# Fitting an antibody Fv to a charged helical surface

A surface that mixes charged side chains with hydrophobic ones poses an awkward chemical problem: a binder has to cover the nonpolar parts without leaving nearby charges stripped of water and unpaired. That was the problem at this largely helical site on a ribbon-helix-helix domain-containing protein from Kiloniella laminariae.

Target sequence: MPDTEVRKRSITIAGHRTSFTLEEAFWQQLRLVAQAEEISINRLVEKIDKTREGNLSSALRIFVLNRLLEQQEKQDSHV

Starting Fv: VH: QVQLQESGPGLVAPSQSLSITCTVSGFSLTIYPVNWVRQPPGKGLEWLGMIGNGGSTYYNSALKSRLSISKDNSKSQVFLKMNSLHTDDTARYYCARMYILHLNYWGQGTTVTVSS VL: DIVLTQSPASLSASVGETVTITCRASGNIDNDLAWYQQKQGKSPQLLVYYASRLRDGVPSRFSGSGSGTQYSLKINSLQPDDFGSYYCQHFYNRAITFGGGTKLEIK

Co-folded model of the target and the binder:
């Protein structure tokens, strides 16, 4: 239940407050990506926002999906 | 694995149109944007445009009157069309997959020569 | 619009030397800079993203650095496989800009 809870999030992008909604499970994955890339979650969201076409929440969910698929490819590599 | 491969006409006459197909595998066009980049012989890289995962297109402003990018998600294909060709359009044409702000996978490119 | 200026345009060096290639942006780009290597007759390949992060599989003798408007790619202990062209890249306002390139040739 908590992982599927949609929550309102706010971040500052280029001096402007941006609000969006995102399920906790996706937010937690974004935090892990930001940690691995050694940037803040705000900086990660800002970078994704620069190339999005639709709403930010959808772009963030697709980004998380892409990251997990990329991690799965690395784990499935065998000698 | 992620692969991109360009297929084009090789030789095209001036004033005609160029059509190149980028066929992708190992990822979905509904998830990743694809960019087109060209390189004239002996010169640097020139960005032509991109198509986003949702289908929005963006073009190099100097070339946009002659460019059209489209895709077919079900066929895993991205298309580049360029009208009114000049000999200066002779180049190797690449498609490349975009991750956030950079191009992490490139096709091997296809050479297009614009000559009479 | 952001313009990327690479220097030098060409560079000759020997195997085992250390070289540095620079990329200057016309405005602050906040470390949103990538570096690409292109070997003769091949496609460009991503080396560095976010100015200093190495792509998985890139040898540690490559390093990226910089901030604001000034960025560098350093190659320690050059190997024969490192010769080719290098390009920096930035994304601004829905467009990609490349630097003019640096050709690294064997001396």
């Amino acid at each position: 239940m908590p992982d599927t809870e949609v929550r309102k999030r706010s971040i500052t992008i280029a001096g402007h407050r941006t609000s969006f909604t995102l399920e906790e499970a996706f937010w937690q994955q974004l935090r892990l990506v930001a940690q691995a890339e050694e940037i803040s979650i705000n900086r990660l969201v800002e970078k994704i926002d620069k190339t999005r076409e639709g709403n930010l929440s959808s772009a963030l969910r697709i980004f998380v999906l892409n990251r997990l698929l990329e991690q799965q490819e690395k784990q499935d590599s065998h000698v | 694995q992620v692969q991109l491969q360009e297929s084009g006409p090789g030789l095209v006459a001036p004033s005609q149109s160029l059509s190149i197909t980028c066929t992708v595998s190992g990822f979905s066009l509904t998830i990743y944007p694809v960019n087109w980049v060209r390189q004239p012989p002996g010169k640097g890289l020139e960005w032509l445009g991109m198509i986003g995962n949702g289908g929005s297109t963006y073009y190099n402003s100097a070339l946009k009157s002659r460019l059209s990018i489209s895709k077919d998600n079900s066929k895993s294909q991205v298309f580049l069309k360029m009208n009114s060709l000049h000999t200066d359009d002779t180049a190797r044409y690449y498609c490349a997959r975009m991750y956030i702000l950079h191009l992490n996978y490139w096709g091997q490119g296809t050479t297009v020569t614009v000559s009479s | 619009d952001i313009v990327l200026t690479q220097s030098p345009a060409s560079l000759s060096a020997s195997v085992g030397e250390t070289v540095t290639i620079t990329c200057r942006a016309s405005g602050n780009i906040d470390n949103d800079l990538a570096w690409y290597q292109q070997k003769q007759g091949k496609s460009p390949q991503l080396l560095v993203y976010y100015a200093s992060r190495l792509r998985d599989g890139v040898p540690s003798r490559f390093s990226g650095s910089g901030s604001g408007t000034q960025y560098s790619l350093k190659i320690n202990s050059l190997q024969p496989d490192d010769f080719g062209s290098y390009y920096c890249q930035h994304f601004y306002n829905r467009a990609i800009t490349f630097g003019g390139g640096t050709k690294l040739e064997i001396k």

Residues are numbered sequentially along each chain, without an antibody numbering scheme, and those with no heavy-chain or light-chain label belong to the target. Every structure and every effect on binding came from a computational prediction, and none was measured. Each candidate was made from the best design so far, called the reference, and compared with it.

## Candidate 1

This candidate combined heavy-chain Y32K, G55T and I100V with light-chain Y50L. In the starting design, heavy-chain Y32 lay against N66, the backbone of heavy-chain G55 hydrogen-bonded to E53, and heavy-chain I100 rested on K47 and F63. Light-chain Y50 hydrogen-bonded to E37 and covered E37, I39 and K47.

Predicted binding was far weaker. The Fv could not be placed reliably, so there were no new contacts to read. The smaller valine and leucine may have left gaps, but the loss could not be assigned to any one substitution.

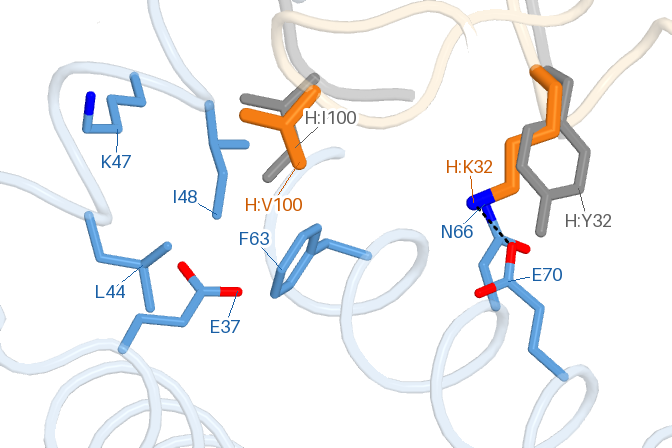
Heavy-chain I100V and Y32K near K47, F63 and N66, with old side chains in gray, new ones in orange and target residues in blue. These views use one predicted model apiece and draw its polar contacts as dashes; the text follows the consensus of the predictions, so the two can differ.

## Candidate 2

Light-chain D56N neutralized an aspartate in CDR-L2 that formed a salt bridge with K74.

The candidate was predicted to bind about as well as the reference, which was kept. The asparagine had no persistent contact with the target. The salt bridge therefore seemed to contribute little, as is common for ion pairs exposed to water.

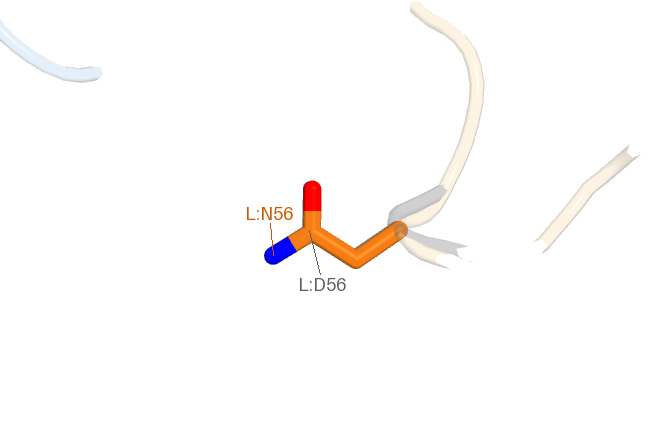
Light-chain D56N, with the old binder superimposed on the new pose and no target residue near enough to draw.

## Candidate 3

Heavy-chain I100P was paired with light-chain Y50F. The isoleucine had contacted K47 and F63, while the tyrosine had lain across E37, I39 and K47, hydrogen-bonding to E37.

The pair was predicted to bind much worse and gave no trustworthy geometry. Proline could have distorted CDR-H3, and phenylalanine lacks the hydroxyl with which tyrosine can bond to a carboxylate. Either effect might have been enough.

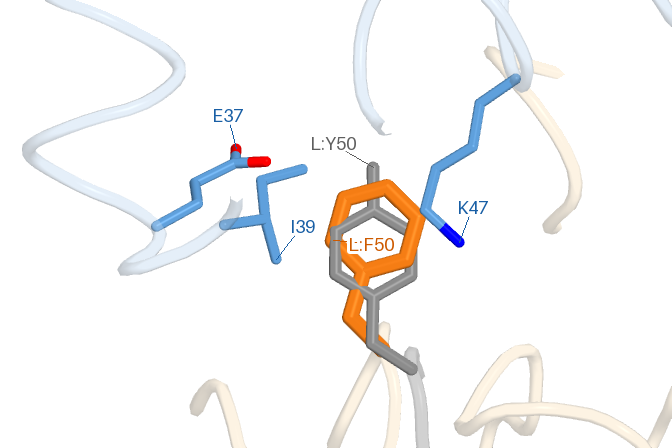
Light-chain Y50F beside target residues E37, I39 and K47.

## Candidate 4

Light-chain D32E added a methylene to the CDR-L1 aspartate that formed salt bridges with K47 and K50.

Although the charge was preserved, predicted binding became far weaker, and the modelled complex was too uncertain to interpret. Because this substitution came alone, it suggested that reach mattered here. A longer, more flexible side chain may have carried the carboxylate away from the spot where it could serve both lysines.

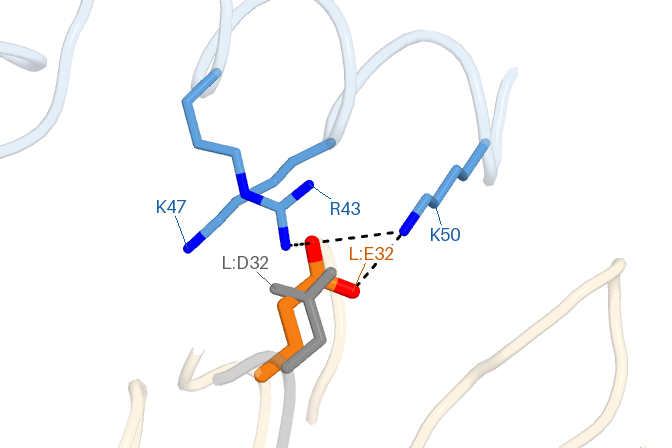
Light-chain D32E with target residues R43, K47 and K50.

## Candidate 5

Heavy-chain I31L came with light-chain R94N. The isoleucine had leaned on N66 and hydrogen-bonded to it through its backbone, and the arginine had hydrogen-bonded to the backbone of R52.

This candidate was predicted to bind far worse, with no dependable placement on the target. Asparagine may have been too short to reach the target backbone, although this comparison could not separate the two substitutions.

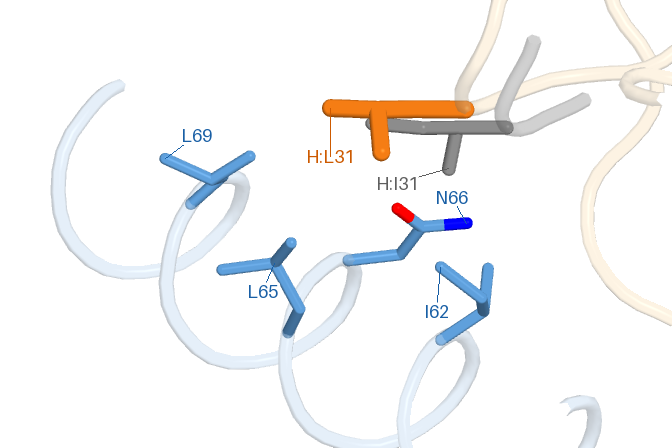
Heavy-chain I31L near target residues I62, L65, N66 and L69.

## Candidate 6

The substitutions were heavy-chain Y32M and N53Y. The old tyrosine had rested on N66, and the asparagine in CDR-H2 had held E53 through a backbone hydrogen bond.

Predicted binding was stronger, and this candidate became the reference. Heavy-chain M32 still lay against N66. Heavy-chain Y53 kept the backbone bond, added a hydrogen bond to the backbone of E53, and packed against E53 and I62. Elsewhere, light-chain R94 gained a hydrogen bond to the K50 backbone, while heavy-chain S56 stopped packing against E53.

The new tyrosine offered a plausible explanation, since it can cover nonpolar surface while satisfying a polar partner, but the methionine's share was unknown.

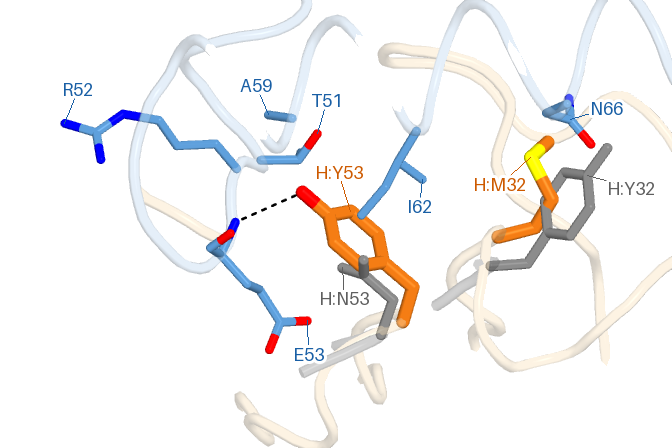
Heavy-chain N53Y and Y32M with target residues including E53, I62 and N66.

## Candidate 7

Heavy-chain I31K, Y53L and R97T were combined with light-chain Y50H. In the reference, heavy-chain I31 touched I62 and N66, heavy-chain Y53 engaged E53 and I62, and heavy-chain R97 formed a salt bridge with E70. Light-chain Y50 retained its contacts with E37, I39 and K47.

The result was much weaker predicted binding, without a reliable structure. Placing a charge near I62, removing the partner of E70 and replacing two interface tyrosines could each have contributed.

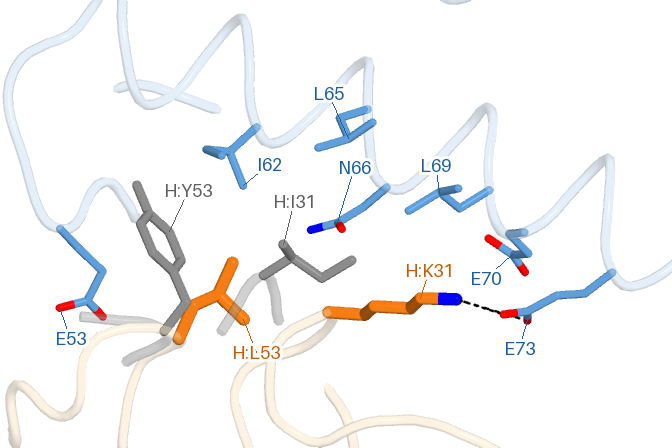
Heavy-chain Y53L and I31K near target residues E53, I62, L65 and N66.

## Candidate 8

This candidate carried heavy-chain S56A and I100L with light-chain N31D and F91Y. The serine had hydrogen-bonded to E53 through both backbone and side chain, and the isoleucine had touched K47 and F63. The asparagine had no lasting contact, while the phenylalanine lay on K50 and T51.

It was predicted to bind better, and all four substitutions passed into the new reference. Heavy-chain L100 now reached L44 and I48 as well as K47 and F63. Light-chain Y91 kept the ring's packing and added a hydrogen bond to the K50 backbone. Heavy-chain A56 retained the backbone bond to E53 and traded the side-chain bond for packing, while light-chain D31 only grazed R43.

Leucine branches farther from the backbone than isoleucine, which may have fitted it better to the hydrophobic patch. The added tyrosine hydroxyl could also have helped, and neither was tested alone.

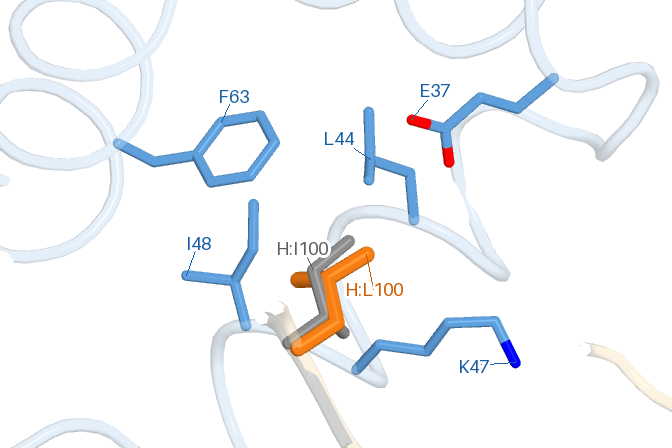
Heavy-chain I100L among target residues E37, L44, K47, I48 and F63.

## Candidate 9

Heavy-chain Y53R was paired with light-chain R94E. The tyrosine had hydrogen-bonded to E53 and packed against E53 and I62. The light-chain arginine had bonded to the backbones of K50 and R52 while lying along T51.

Predicted binding was far weaker. Heavy-chain R53 kept only its backbone bond to E53 and formed no salt bridge with it, and light-chain E94 made no stable contact. Heavy-chain A56 also lost its backbone bond to E53, and light-chain Y91 its packing on K50.

Glutamate cannot donate hydrogen bonds to backbone carbonyls as arginine can, which probably compounded the loss of the aromatic ring.

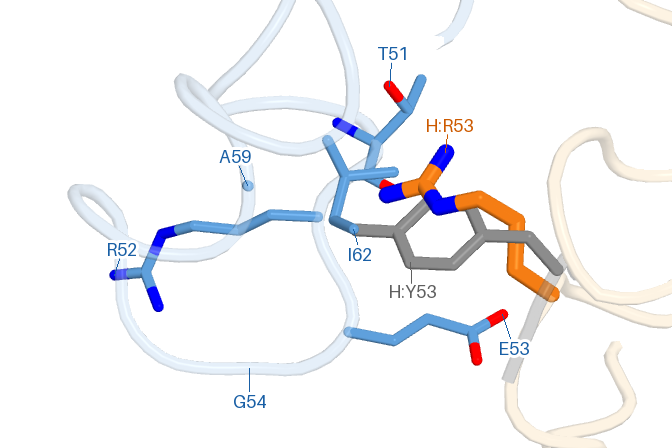
Heavy-chain Y53R beside target residues R52, E53, G54 and I62.

## Candidate 10

Heavy-chain I31F, Y53S and Y99V came with light-chain R94Y. Heavy-chain I31 had contacted I62 and N66, and heavy-chain Y53 had spanned E53 and I62. Heavy-chain Y99 had hydrogen-bonded to E37 and R67 and rested on E37 and F63. Light-chain R94 had held the stretch from K50 to R52.

The combination was predicted to bind much worse. Heavy-chain F31 extended its packing to L65, but heavy-chain S53 kept only hydrogen bonds to E53, and heavy-chain V99 had no sustained contact. Light-chain Y94 retained T51 and the R52 backbone but lost the bond to K50.

Other heavy-chain contacts with E53 and K50 disappeared, while light-chain Y49 picked up E37 and light-chain D56 paired with K74. These gains apparently could not offset the removal of two large aromatic side chains.

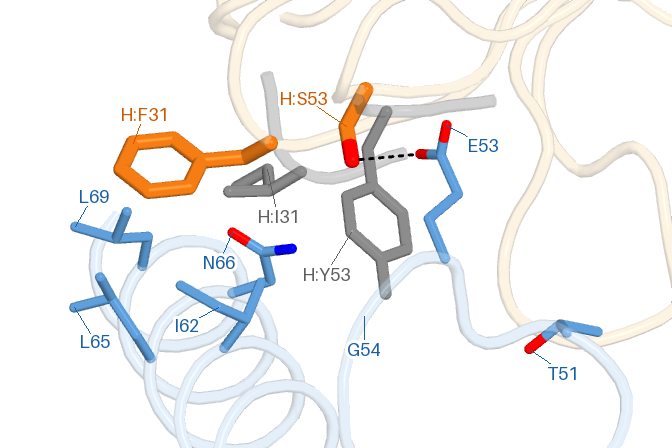
Heavy-chain I31F and Y53S with target residues including E53, I62, L65 and N66.

## Candidate 11

Here heavy-chain I31T, Y53T and L101I accompanied light-chain Y50W. The heavy-chain isoleucine had touched I62 and N66, the tyrosine E53 and I62, and the leucine K47 and K50. Light-chain Y50 had covered E37, I39 and K47 and hydrogen-bonded to E37.

Predicted binding was weaker. The threonines hydrogen-bonded to N66 and E53, respectively, but gave up the earlier packing, and heavy-chain I101 merely brushed T51. Light-chain W50 preserved the packing without the hydrogen bond. Heavy-chain G55 and A56 let go of E53, whereas light-chain D30 gained salt bridges with R43 and K50, and light-chain Y49 bonded to E37.

Taken together, the new polar contacts seemed a poor exchange for nonpolar burial and the hold on E53.

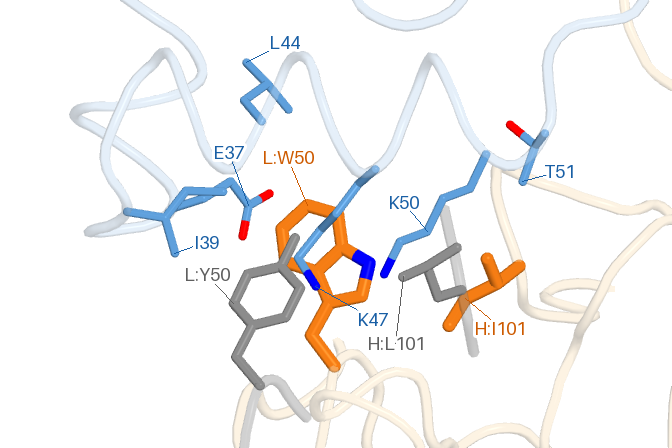
Light-chain Y50W and heavy-chain L101I near target residues E37, I39, K47, K50 and T51.

## Candidate 12

Heavy-chain I31L was made alone, replacing the CDR-H1 isoleucine that lay against I62 and N66.

This candidate was predicted to bind better and became the reference. The leucine kept both partners and also reached L65, so the gain probably came from covering more of the helix's nonpolar face.

The same substitution had been part of candidate 5. That cast suspicion on light-chain R94N for the earlier loss, although the surrounding sequence had changed in between.

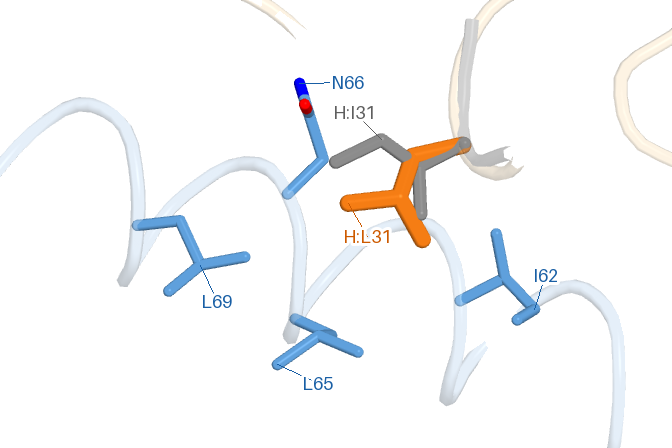
Heavy-chain I31L alongside target residues I62, L65, N66 and L69.

## Candidate 13

Light-chain D31Y put an aromatic ring in place of an aspartate that only skimmed R43.

Predicted binding was essentially unchanged, and the reference stood. The tyrosine made similarly marginal contact with R43, and neighboring light-chain D30 gained a salt bridge to that arginine with no evident benefit. The position appeared to lie at the rim, where a large side chain had room but little to bury.

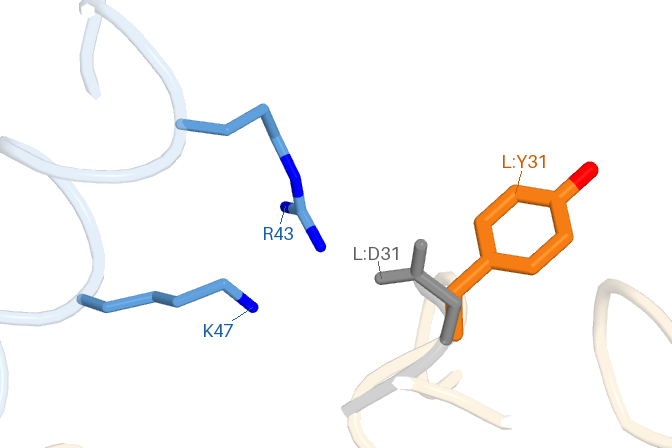
Light-chain D31Y near target residues R43 and K47.

## Candidate 14

Light-chain R53G removed a CDR-L2 side chain that lay across E37 and E38 and formed a salt bridge with E38.

The candidate was predicted to bind about equally well and was not carried forward. Glycine kept no regular contact with the target, so the contacts alone did not explain the result. Perhaps the cost of ordering and desolvating the arginine had cancelled what it offered.

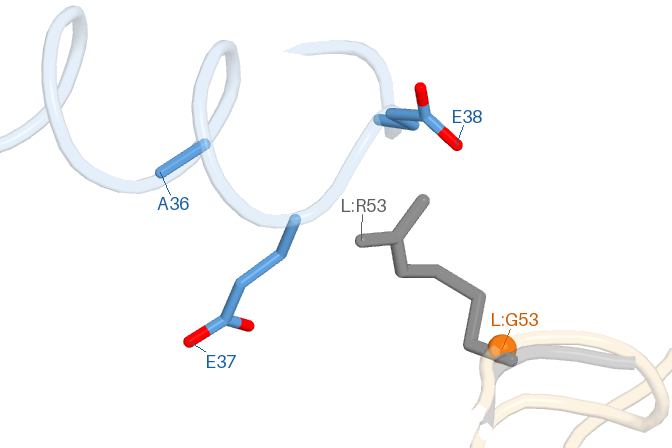
Light-chain R53G beside target residues A36, E37 and E38.

## Candidate 15

Light-chain D31N restored the starting asparagine where the aspartate made glancing contact with R43.

Predicted binding stayed about level, and the reference was retained. The asparagine had no consistent partner. Since aspartate, tyrosine and asparagine behaved alike here, light-chain N31D had probably been a passenger in candidate 8.

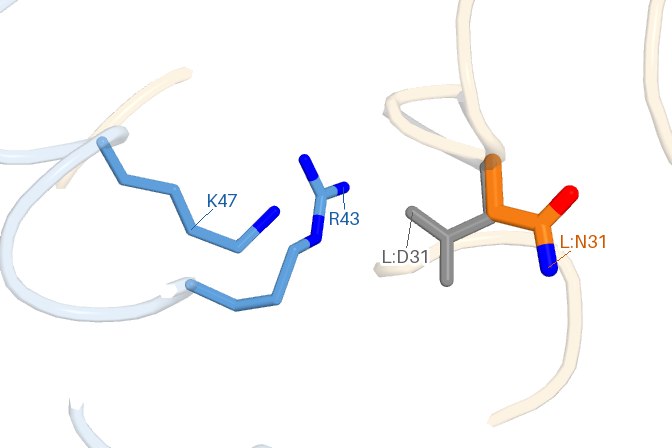
Light-chain D31N with target residues R43 and K47.

## The final design

The best design was candidate 12, which had a confidently modelled interface and was predicted to bind far better than the start. It carried heavy-chain I31L, Y32M, N53Y, S56A and I100L, together with light-chain N31D and F91Y.

Final Fv: VH: QVQLQESGPGLVAPSQSLSITCTVSGFSLTLMPVNWVRQPPGKGLEWLGMIGYGGATYYNSALKSRLSISKDNSKSQVFLKMNSLHTDDTARYYCARMYLLHLNYWGQGTTVTVSS VL: DIVLTQSPASLSASVGETVTITCRASGNIDDDLAWYQQKQGKSPQLLVYYASRLRDGVPSRFSGSGSGTQYSLKINSLQPDDFGSYYCQHYYNRAITFGGGTKLEIK

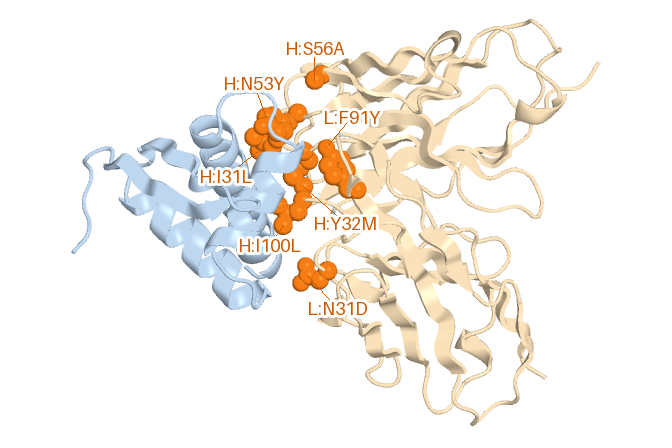
The whole final complex, with the target in pale blue, the binder in pale orange and side chains that differ from the start as orange spheres.

## What this target wanted from a binder

The predictions favored well-shaped nonpolar side chains on the helices. Leucine at heavy-chain 31, against I62, L65 and N66, was the only gain isolated by a single substitution. The favored design also had leucine at heavy-chain 100, against L44, I48 and F63, and at heavy-chain 101, along K47 and K50.

Around these, the predictions favored tyrosines that both packed and hydrogen-bonded: heavy-chain 53 at E53 and I62, heavy-chain 99 and light-chain 50 at E37, and light-chain 91 at K50 and T51. That evidence came from grouped substitutions. The preferred polar anchors were a short aspartate at light-chain 32 among R43, K47 and K50, an arginine at light-chain 94 reaching the target backbone, and the heavy-chain backbone from 53 to 56 holding E53.

The predictions argued against lengthening light-chain D32 and, less directly, against shrinking the interface tyrosines, replacing light-chain R94, or putting valine or proline at heavy-chain 100. Charges at light-chain 31, 53 and 56 made little difference to predicted binding, so a modelled salt bridge was not in itself a sign that a position carried the interface.